# Reworking a minibinder's interface with a bacterial DUF2384 protein

The target, a bacterial DUF2384 domain-containing protein: MSLPRLKESTDITGQSGPDLTSDEARSGLAKLITKLFDLWQLSTADRLELLGQSPNSRANLTKYRNGAPLPNLRDLLDRVGWLLSIHKSLRLLYPHNETLRYAWINLRNKAFENLTPLQVMRDDGIIGIAKVSRYLDYQRGR

The starting design, a 66-residue minibinder: SKEIAEFLAELKKKLYELKIIDTPEEIIEYVFEKYGEFSKVNNPSEKERKKLLEAITEILEEFVFQ

Predicted complex (target, then binder):
Amino acid sequence: MSLPRLKESTDITGQSGPDLTSDEARSGLAKLITKLFDLWQLSTADRLELLGQSPNSRANLTKYRNGAPLPNLRDLLDRVGWLLSIHKSLRLLYPHNETLRYAWINLRNKAFENLTPLQVMRDDGIIGIAKVSRYLDYQRGR
Amino acid sequence: SKEIAEFLAELKKKLYELKIIDTPEEIIEYVFEKYGEFSKVNNPSEKERKKLLEAITEILEEFVFQ
């Protein structure tokens, strides 16, 4: 079973030619993921962990905030895509409760053995992010 | 410029019509495809490109986070 990445063809199909996205698009992604991390109130360490980057790469977060494009790396772009999809799912599930929408990743959840979704995403890397994304897709009635 | 303003208005209108797009990634791909098409035709200056990209980012934030 090919776990999406939400659109498993996003990085699958195009690889060896031009970038899947332009530098401008990856700059847009950098700003969007920075804003999501701000809304989730994530620590620097959590942000780097969710992006699969070294704890020593703090400068990357500043660059992304200022619009430097995300590197054209499949793992990073997959993580960002799934994180933004998690947000979209939370908007659809909680359209009238913005507080819950942005707190949700810090709430213990029985489906994750009473871990928080943030803990799952940190502990299991990209697979953990995909697991949380798929859980939310199921909750939306998929 | 007038061309830029018309582009941004049409972009917002199209995104509103596509509000059920399944993923933010699809929204981003659509937006920057249209930006590329606009840039080829209108060849905006570097200053105009920066303003256009800032406005596009604001539009994306609206549709992704609101």

The site was mostly helical, with greasy target residues such as Leu29, Leu32 and Leu84 bordered by Glu24, Lys35, Lys88 and Arg91. The binder met it chiefly with helices 2 and 3. Every structure and binding effect here came from a prediction model, and nothing was measured.

## Helix 2 and the end of helix 1

The first step, E29S, was predicted to bind more tightly than the start and became the current lead. Binder Glu29 had only grazed target Lys7. In a shifted pose, serine rested against target Pro18 and hydrogen-bonded to the backbone of Asp19, suggesting that a short side chain fitted this loop better.

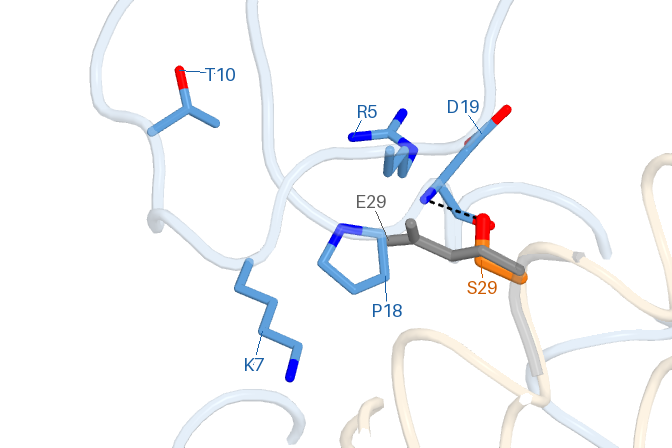
E29S near target Pro18 and Asp19, with the old side chain gray, the new one orange and target residues blue. Here and below, any dashes link polar atoms that lie close in one sampled model; the text follows the consensus of the predictions, so the two can differ.

Step two paired K19Y with F32Y. Predicted binding was far tighter, and both mutations were kept. Binder Lys19 had sat near the like charge of target Arg91, whereas tyrosine lay against target Lys88 and made a backbone hydrogen bond with it. Binder Tyr32 covered target Glu24 and Ala25, as phenylalanine had. The pose shifted, and binder Phe63 gained a backbone hydrogen bond to Arg91. Relief of repulsion may have helped, but neither mutation could be credited alone.

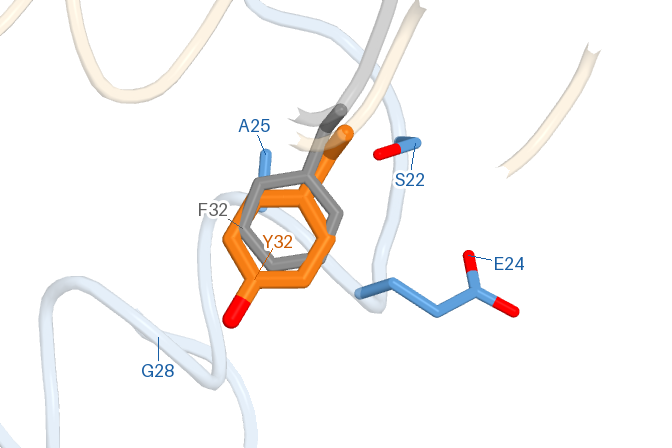
F32Y beside target Glu24 and Ala25.

## Helix 3 and the Arg91 edge

F63H was predicted to bind far more weakly than the current lead, and the model could not place it reliably. Binder Phe63 had reached target Arg91 through a backbone hydrogen bond, which histidine could also make, so that contact did not explain the loss.

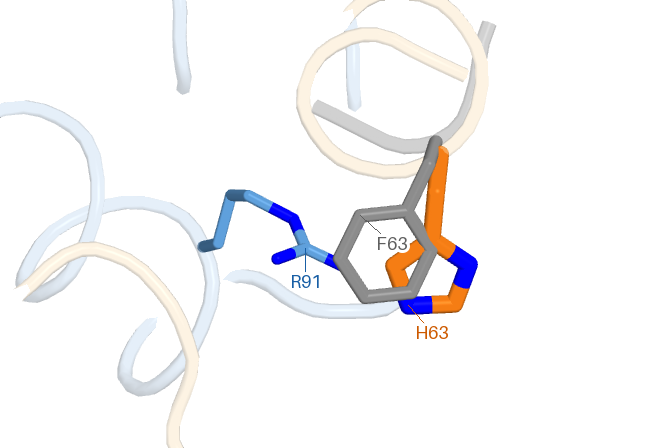
F63H with target Arg91.

With L60E, modelled binding was also far weaker, again without a dependable pose. Binder Leu60 had only brushed target Leu32, but a carboxylate is costly to bury and was probably unwelcome in these greasy surroundings.

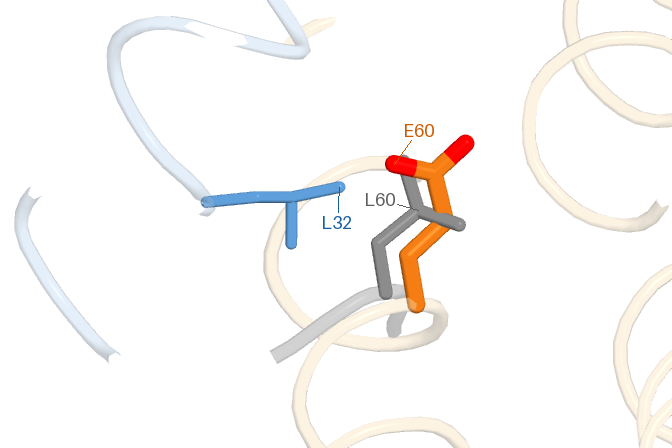
L60E next to target Leu32.

Y19M left predicted binding about the same, so tyrosine stayed. Methionine kept the backbone hydrogen bond to target Lys88 but lost the packing against it, while binder Glu25 gained contact with target Leu20. The ring appeared dispensable.

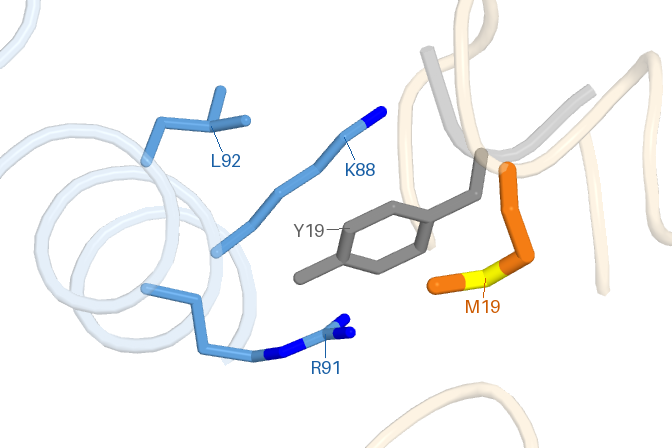
Y19M near target Lys88, Arg91 and Leu92.

Next came T57F, predicted to bind far more weakly. Binder Thr57 had made glancing contact with target Lys31. Phenylalanine lay against target Leu20, Ala25, Gly28, Leu29 and Leu32, but with the binder in a different pose. The rigid ring may not have fitted the original arrangement.

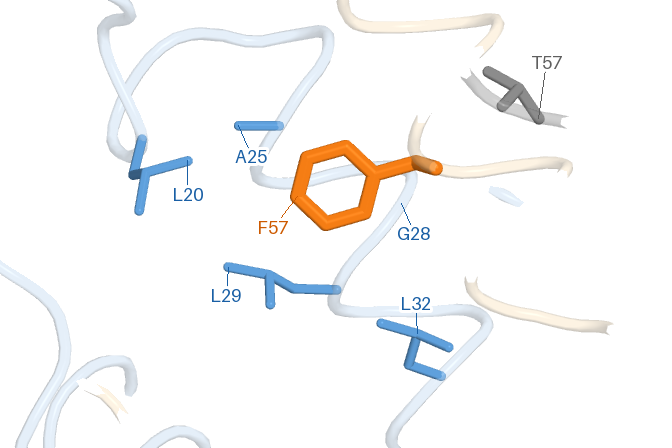
T57F with target Leu20, Ala25, Gly28, Leu29 and Leu32, the old binder laid onto the new pose.

## The middle of the interface

For Y32K, the prediction was far weaker binding, and no trustworthy pose emerged. Binder Tyr32 had covered target Glu24 and Ala25. Although lysine might seem a natural partner for glutamate, this spot apparently needed the broad surface of an aromatic ring.

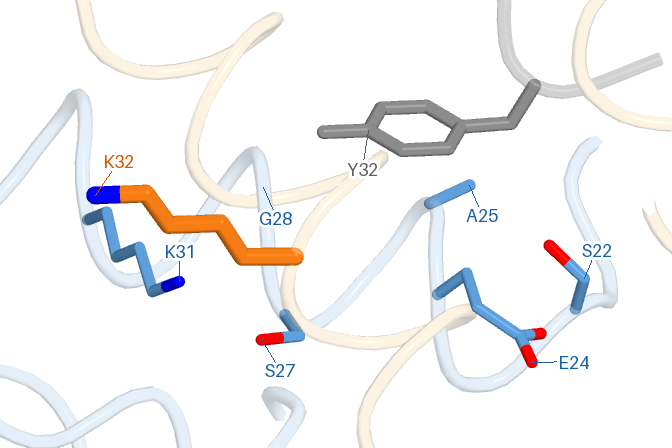
Y32K near target Glu24 and Ala25, the variant laid onto the earlier design's pose.

E25K was predicted to bind more tightly and became the current lead. Binder Glu25 had rested on target Gly81. Lysine kept that contact, added packing against Leu20 and formed a salt bridge with Asp78. The complementary charge plausibly outweighed having target Arg74 nearby.

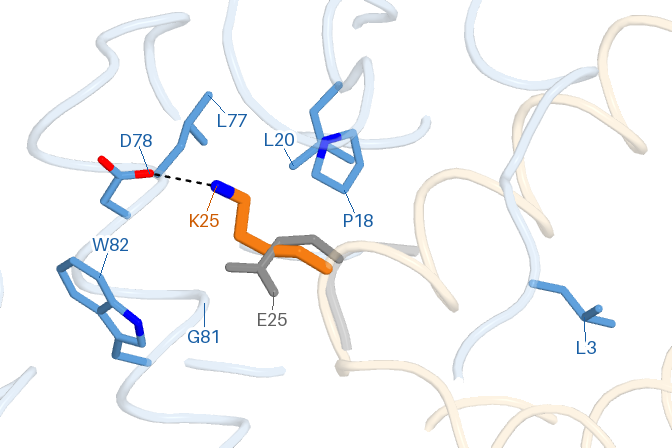
E25K among target Leu20, Asp78 and Gly81.

Modelled binding tightened with T57Q, which was carried forward too. Where binder Thr57 had hardly reached target Lys31, glutamine packed against it. Longer than threonine and more flexible than phenylalanine, it seemed able to close the gap without upsetting the pose.

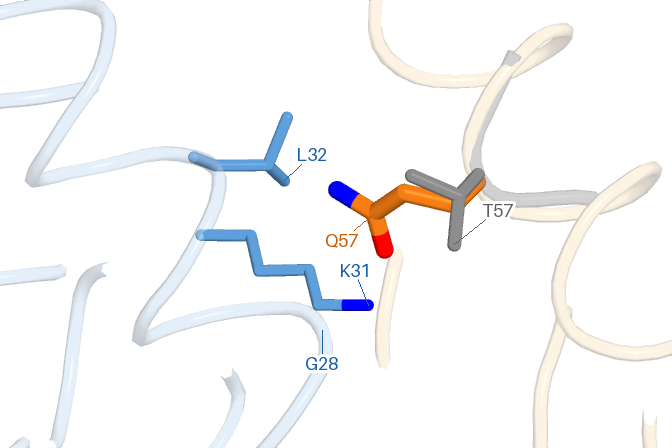
T57Q beside target Gly28, Lys31 and Leu32.

## The binder's C-terminus and the target's N-terminal loop

Step ten combined Y30R and V64L, with predicted binding essentially unchanged, and neither was kept. Binder Arg30 lost the tyrosine's contact with target Leu6. Binder Leu64 retained the backbone hydrogen bonds to target His87 and Arg91 and gained packing on Leu32, as did binder Leu60. A loss and a gain may have cancelled, though the mutations were not tested separately.

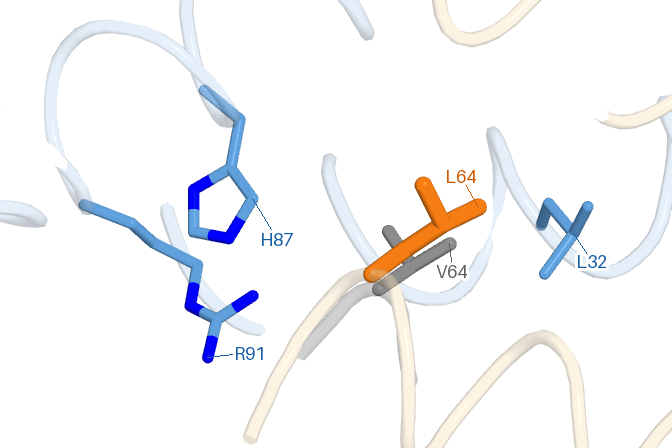
V64L with target Leu32, His87 and Arg91.

Q66D made no real difference to predicted binding, and glutamine remained. Either residue at the binder's tip made a backbone hydrogen bond with target Arg91, and the added negative charge brought no salt bridge.

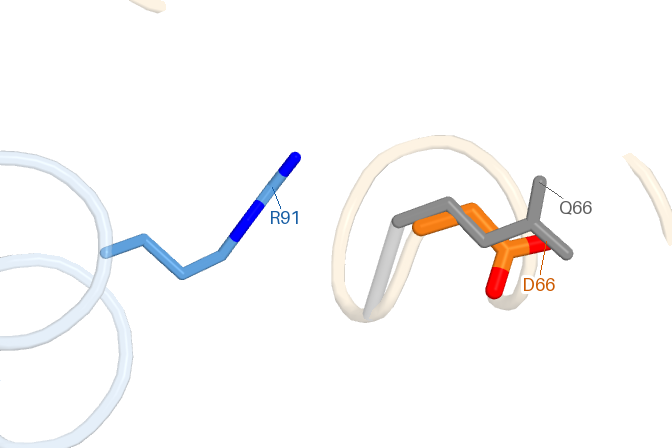
Q66D beside target Arg91.

S29A was expected to bind about as well as the current lead, which kept its serine. Alanine gave up the hydrogen bond to target Asp19 but packed on both Pro18 and Asp19, and binder Ile28 picked up target Ala25. Small size therefore seemed more important than the hydroxyl.

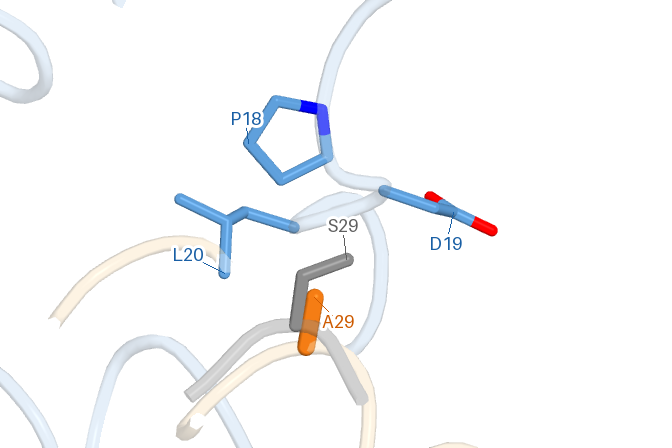
S29A against target Pro18, Asp19 and Leu20.

When S29A was tried together with D22G, predicted binding again held level, and the pair was set aside. Binder Ala29 made the same contacts as in the previous step, and binder Tyr19 gained one with target Leu92. Gly22 preserved the aspartate's backbone hydrogen bond to target Lys88, so the acidic side chain appeared unnecessary.

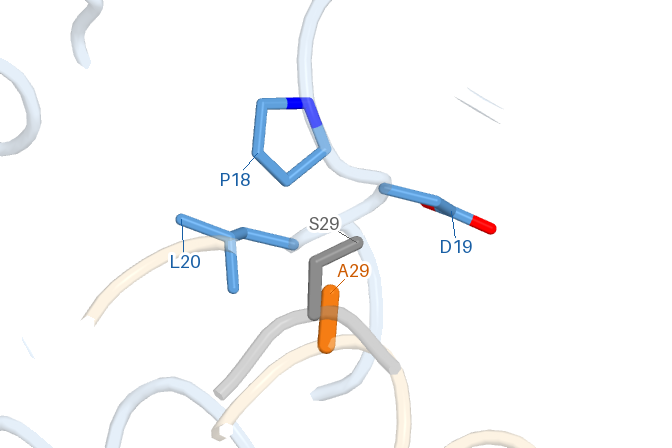
S29A, from the pair with D22G, near target Pro18, Asp19 and Leu20.

E33S was likewise predicted to be neutral and was not adopted. Neither glutamate nor serine touched the target consistently, and a new contact between binder Ile28 and target Ala25 brought no evident benefit.

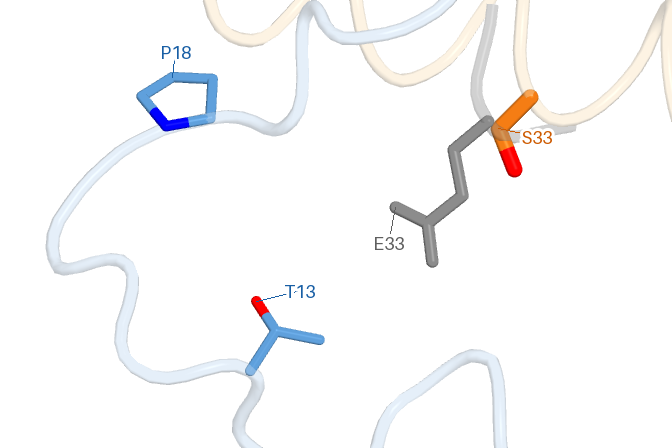
E33S with target Thr13 and Pro18.

## The patches around target Leu84 and Glu24

The model predicted far weaker binding for P24Q. Binder Pro24 had nestled against target Leu84, Ser85 and Lys88, and glutamine lost Ser85. Binder Tyr19 also traded its packing on Lys88 for Leu92. Proline's compact ring probably fitted this patch better, and may have steadied the start of helix 2.

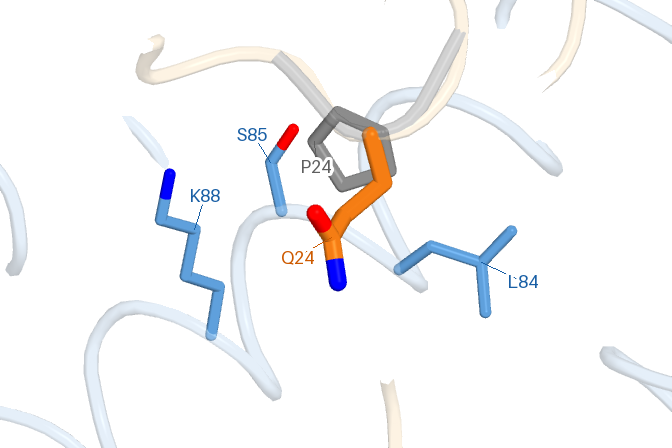
P24Q against target Leu84, Ser85 and Lys88.

L53N was predicted to bind more weakly. Binder Leu53 had leaned on target Glu24, which the more polar asparagine scarcely reached. Nonpolar packing seemed useful even against this charged residue.

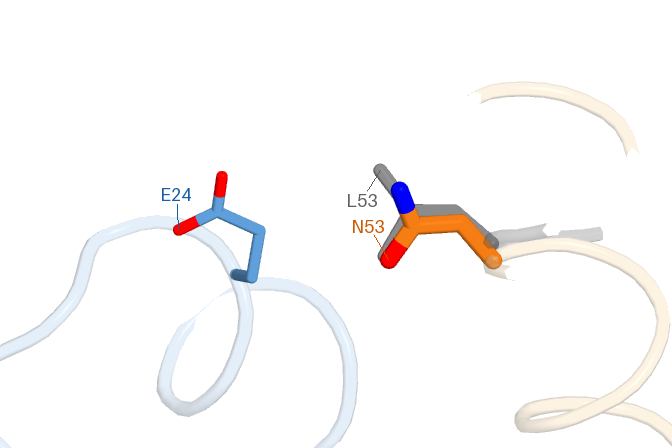
L53N beside target Glu24.

P24T also weakened predicted binding, though less severely than glutamine had. Of the target residues that binder Pro24 touched, threonine retained only Leu84. It lost more contacts than glutamine yet fared better, so contacts alone did not explain their order.

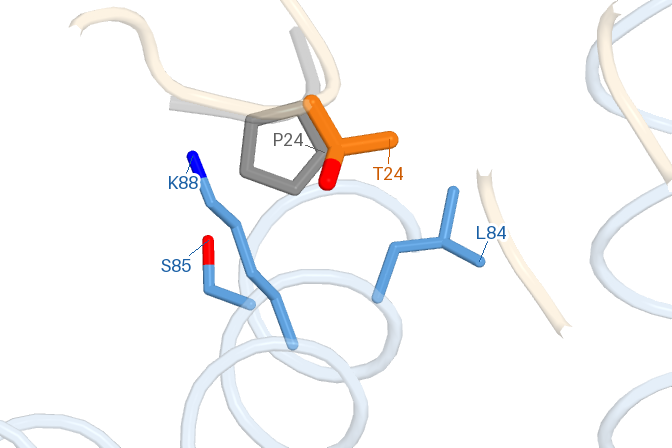
P24T with target Leu84, Ser85 and Lys88.

## The whole interface

The best design was the one reached at step nine, carrying K19Y, E25K, E29S, F32Y and T57Q. It was predicted to bind far more tightly than the start, with a confidently modelled interface.

Its sequence: SKEIAEFLAELKKKLYELYIIDTPKEIISYVYEKYGEFSKVNNPSEKERKKLLEAIQEILEEFVFQ

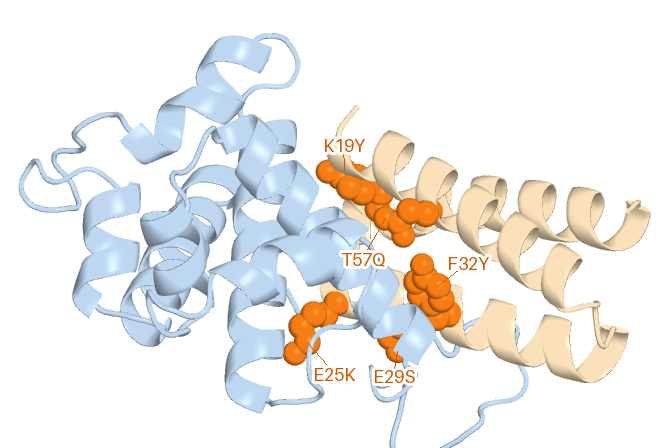
The final complex, with the target pale blue, the binder pale orange and side chains that differ from the start as orange spheres.

The predictions favored a nonpolar center. Binder Ile28 lay on target Leu29 and Leu32, and binder Phe65 on target Leu32, Leu36 and Leu39, though neither position was varied. Binder position 24 did best with proline against target Leu84, Ser85 and Lys88. Around target Glu24, the model preferred an aromatic ring at binder position 32 and leucine at 53. It also favored keeping binder Leu60 and Phe63.

At the edges, the favored binder residues were lysine at 25 to meet target Asp78, a small residue at 29 beside target Pro18, and glutamine at 57 along target Lys31. Tyrosine or methionine served at 19. Binder Glu61 paired with target Lys35, while backbone hydrogen bonds tied binder positions 19 and 22 to target Lys88 and the C-terminus to His87 and Arg91. Positions 22, 33 and 66 tolerated the changes tried.

The predictions argued against lysine at binder position 32, glutamate at 60, histidine at 63, a bulky ring at 57, and polar replacements for Pro24 or Leu53.